Interviewer: The target is a bacterial muconolactone isomerase domain-containing protein: MLVMGIFKLRKPAGMSDKEFYTVWQKESEAAMEAVRQGAIKAVWKAAGNPWVIAVIDVGSGDDIDHALQGLPIWRMGYQQMVESIEWIPLRPYENWAEDLKRLAAEAA

The starting nanobody, numbered sequentially along its chain, is: EVQLQASGGGFVQPGGSLRLSCAASGSISSLPFVGWFRQAPGKEREFVSAISTGRSGGSYYADSVKGRFTISRDNSKNTVYLQMNSLRAEDTATYYCAPYQIFKLPSEYDYWGQGTQVTVSS

All structures and binding outcomes here are computed predictions, not measurements. What do S52N and F103G do in the first trial?

Designer: Together they are predicted to stabilize the complex. In CDR2, serine 52 has no steady contact, while asparagine hydrogen-bonds to the target's D63. In CDR3, glycine gives up phenylalanine's packing against target residues including A30, A34 and L71, but the backbone at 103 and 104 now hydrogen-bonds to the target's Q37. Neither mutation can take sole credit, and both enter the current lead.

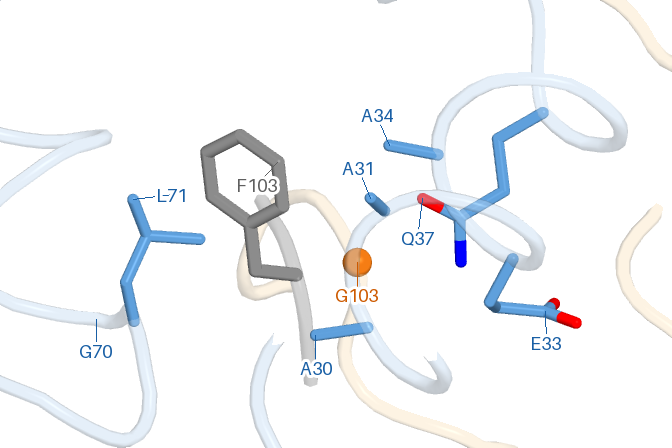
F103G near target A30, A34, Q37 and L71, with the old side chain gray, the new residue orange and the target blue. In every panel, a dashed line is a polar contact in that particular model; the text goes by what most predictions agree on, which may be fewer bonds.

Interviewer: What about P32F with G103L?

Designer: The modelled interaction gets much weaker. Proline 32 in CDR1 rests against the target's H66 and glycine 103 bonds to Q37, but the variant has no reliable pose to compare, so the cause is unclear.

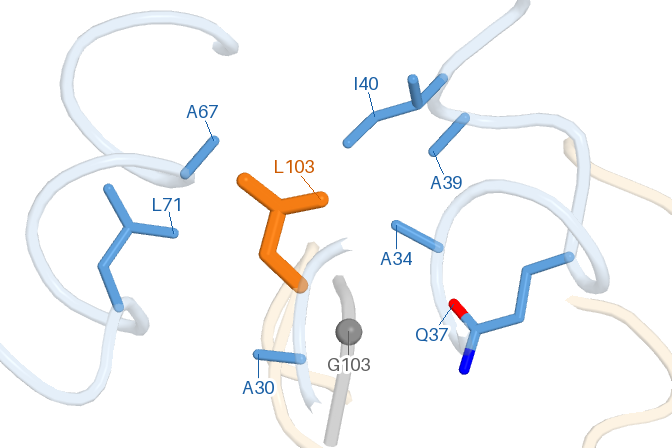
G103L near target A30, A34, Q37 and L71.

Interviewer: And Y100W, in CDR3?

Designer: It strengthens the modelled interaction and joins the current lead. Tyrosine both hydrogen-bonds to and packs against the target's Q37; tryptophan keeps only the packing. Its broader ring may matter more than that bond, though other contacts shift too, with the binder's F33 gaining contact with target D63.

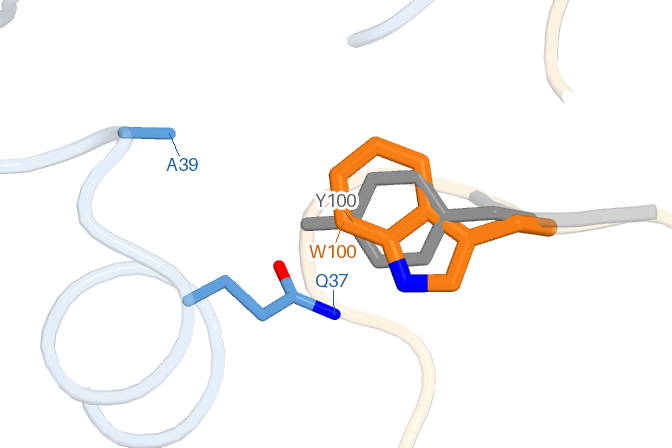
Y100W beside target Q37 and A39.

Interviewer: How do W100Y and G103D fare together?

Designer: They are predicted to destabilize the complex greatly. No dependable pose emerges to show what becomes of their contacts with target Q37. Tyrosine 100 merely restores the previous lead, which points to the aspartate as the main problem.

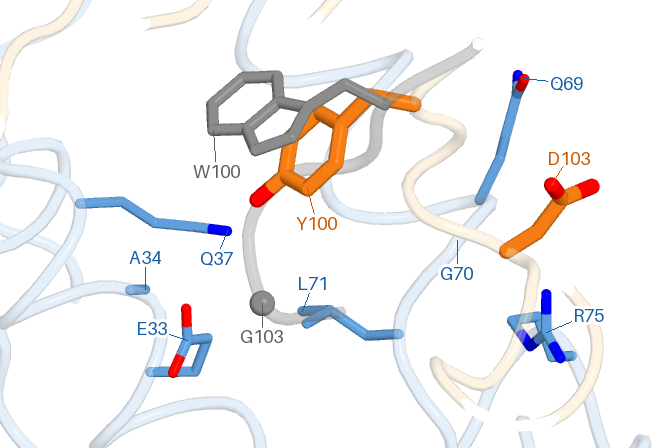
W100Y and G103D laid onto the earlier design's pose, near target E33, A34 and Q37.

Interviewer: What happens with F33R and S56K?

Designer: The modelled interaction weakens sharply. Phenylalanine 33 in CDR1 lies against the target's D63 and H66, whereas arginine only grazes H66. In CDR2, lysine loses serine's hydrogen bonds to target S60 and D62. The binder's R55 gains a salt bridge to D63, but N52 loses its bond there. Positive charge alone apparently cannot replace a close fit on this acidic patch.

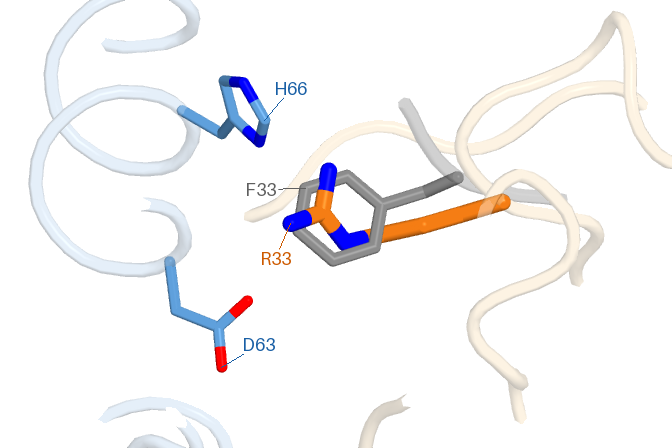
F33R beside target D63 and H66.

Interviewer: And G103Q with K104Y?

Designer: A large destabilization is predicted. Glutamine keeps the backbone bond to target Q37 and reaches A30, A67 and L71. Tyrosine lies against target G70 and R75, where lysine only brushes E33 and Q37. However, the binder's Q101 loses its backbone bond to Q37, and I102 leaves target A39. The new contacts may come at the expense of the loop's fit.

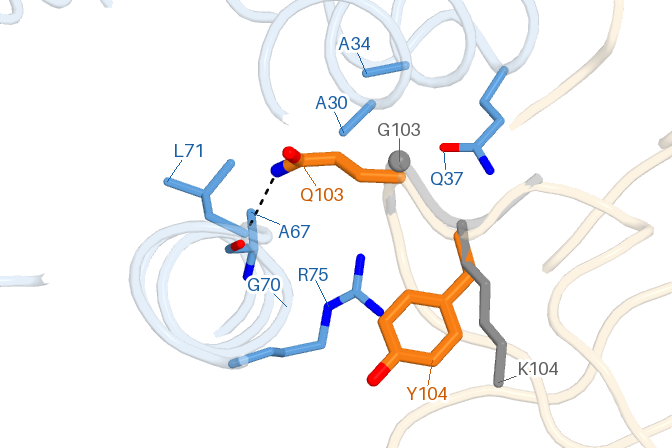
G103Q and K104Y near target A30, Q37, G70, L71 and R75.

Interviewer: What does G103Y do alone?

Designer: It makes the modelled interaction far weaker. Glycine's backbone bond to target Q37 gives way to an uncertain pose. The similar phenylalanine is accommodated in the starting design, so simple lack of room is an incomplete explanation.

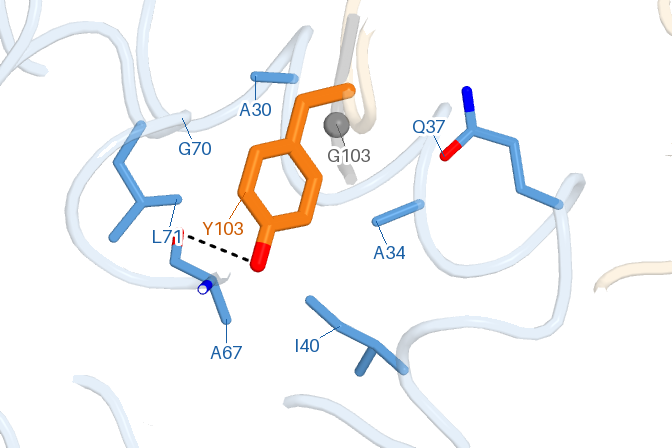
G103Y near target A30, A34, Q37 and L71.

Interviewer: What about G58H, in CDR2?

Designer: This is predicted to stabilize the complex, and the current lead takes it on. Glycine hardly reaches the target, while histidine hydrogen-bonds to its D57 and lies along D57, V58 and G59. The binder's R55 also gains a salt bridge to target D62. A ring that can both pack and hydrogen-bond seems well suited to this strand and adjoining loop.

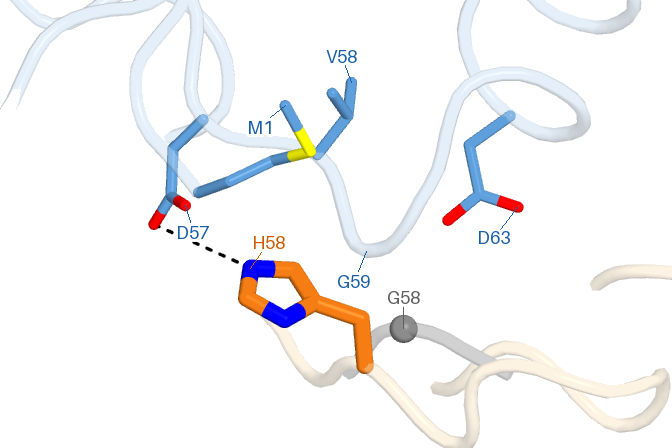
G58H beside target D57, V58 and G59.

Interviewer: And N52I?

Designer: The modelled interaction gets weaker. Isoleucine touches the target's D63 but cannot make asparagine's hydrogen bond, and several CDR3 contacts also go. That carboxylate probably prefers a polar partner, so asparagine stays.

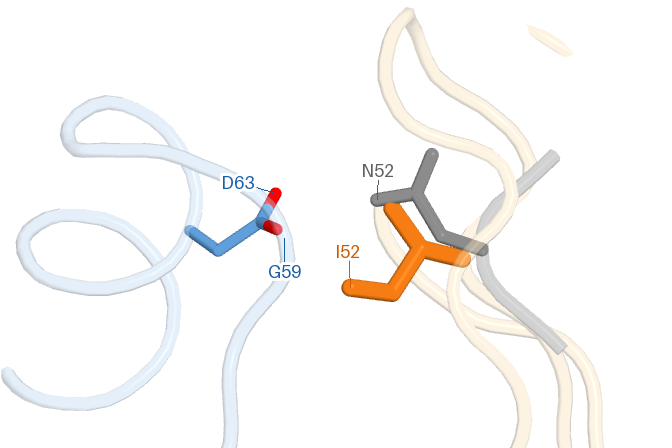
N52I beside target G59 and D63.

Interviewer: How does H58K compare?

Designer: Predicted stability is about the same. Lysine covers the same target residues, D57 to G59, with a salt bridge to D57 replacing the hydrogen bond. Either side chain seems to supply the reach and polarity needed. The current lead keeps histidine.

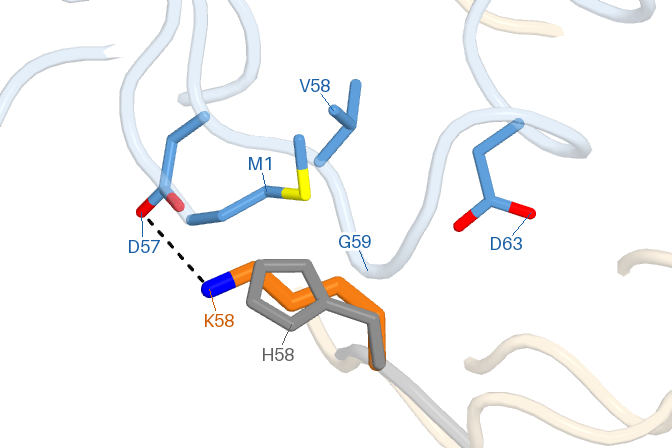
H58K beside target D57, V58 and G59.

Interviewer: And R55L, in the same loop?

Designer: It leaves the modelled interaction essentially unchanged and is not carried forward. Arginine's salt bridge to the target's D62 disappears, and leucine finds no steady partner, suggesting that the bridge contributes little.

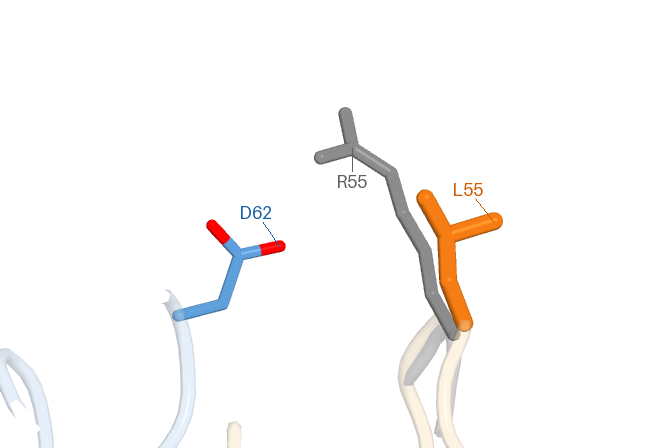
R55L near target D62.

Interviewer: What does K104R do?

Designer: No real change in stability is predicted. Both positively charged side chains only skim the target's E33 and Q37, and lysine stays.

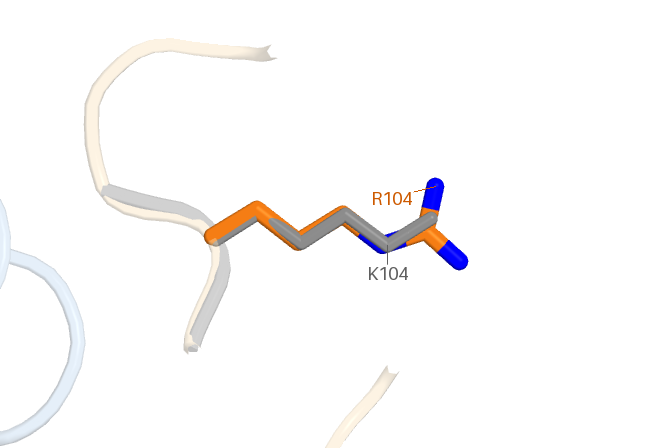
K104R, with no target residue close enough to be drawn.

Interviewer: And G103R?

Designer: It is predicted to destabilize the complex severely. Arginine keeps the backbone bond to target Q37 and packs against A30, A34, I40 and L71, a nonpolar setting for a charge. As in the glutamine variant, the binder's Q101 loses Q37 and I102 loses A39. Across the variants here, glycine may permit a loop arrangement that larger residues disturb.

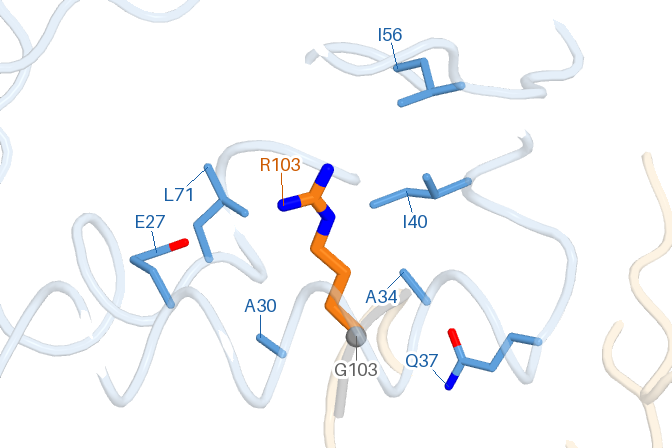
G103R among target A30, A34, Q37, I40 and L71.

Interviewer: What about P32S?

Designer: The modelled interaction holds steady. Serine largely gives up proline's contact with the target's H66, while the binder's Q101 gains one with G70. Proline looks replaceable but remains in the current lead.

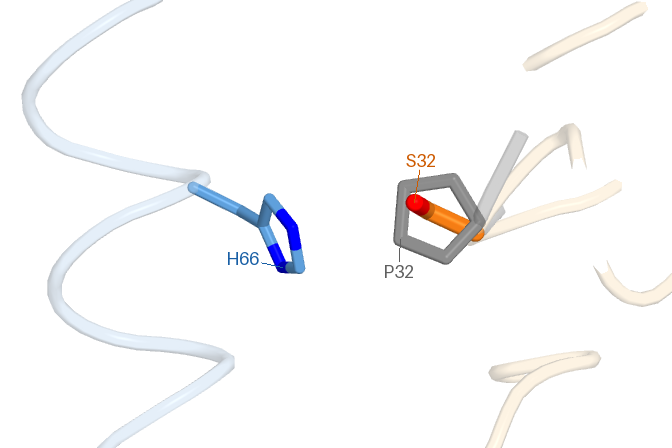
P32S beside target H66.

Interviewer: And L105H, in CDR3?

Designer: Predicted stability hardly moves, so leucine stays. It lies against the target's helical E29 and E33; histidine keeps only E33, while the binder's K104 gains a backbone bond to Q37. These changes may offset each other.

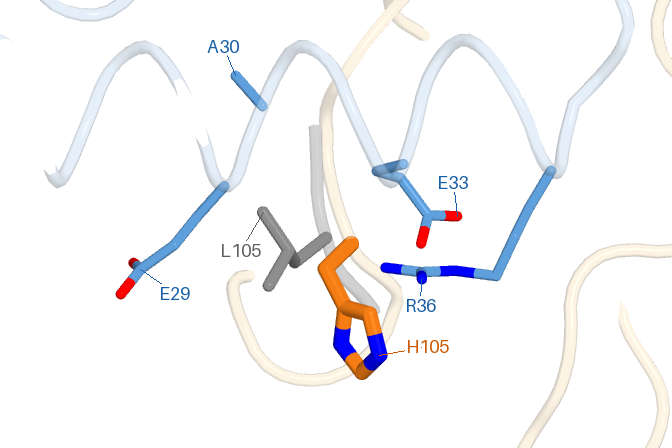
L105H near target E29 and E33.

Interviewer: How does I102L fare?

Designer: The modelled interaction is about as strong as before. Leucine keeps isoleucine's packing on the target's A39 and A67 and adds A34. Either branched hydrophobic side chain seems to suit these alanines, and isoleucine is retained.

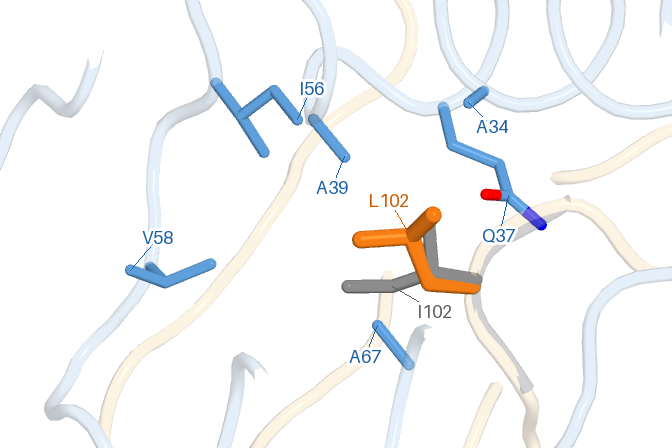
I102L near target A34, A39 and A67.

Interviewer: Which design comes out best overall?

Designer: The one carrying S52N, G58H, Y100W and F103G, with a confidently modelled interface and a much stronger predicted interaction than the start: EVQLQASGGGFVQPGGSLRLSCAASGSISSLPFVGWFRQAPGKEREFVSAINTGRSGHSYYADSVKGRFTISRDNSKNTVYLQMNSLRAEDTATYYCAPWQIGKLPSEYDYWGQGTQVTVSS

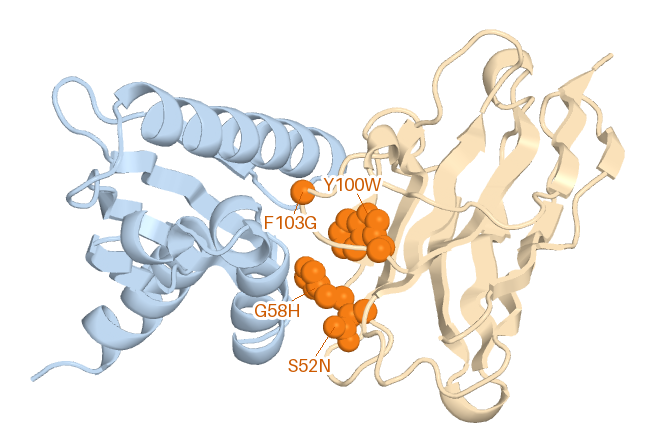
The final complex, with the target pale blue, the binder pale orange and side chains that differ from the start as orange spheres.

Interviewer: What does this target want from a binder?

Designer: The predictions favor a CDR3 fitted around the target's Q37, with tryptophan at binder position 100, backbone hydrogen bonds from 101 and glycine 103, and a branched hydrophobic residue at 102 against target A39 and A67. The framework's F47 and Y60 add packing on target Q37 and A39.

On the acidic patch, they favor asparagine at binder position 52 to bond with target D63, and histidine or lysine at 58 to reach target D57. Binder positions 32, 55, 104 and 105 each tolerate at least one substitution.

They argue against a hydrophobic residue at 52, against replacing F33 and S56 together with positive residues, and above all against replacing glycine 103, even when a larger side chain adds contacts.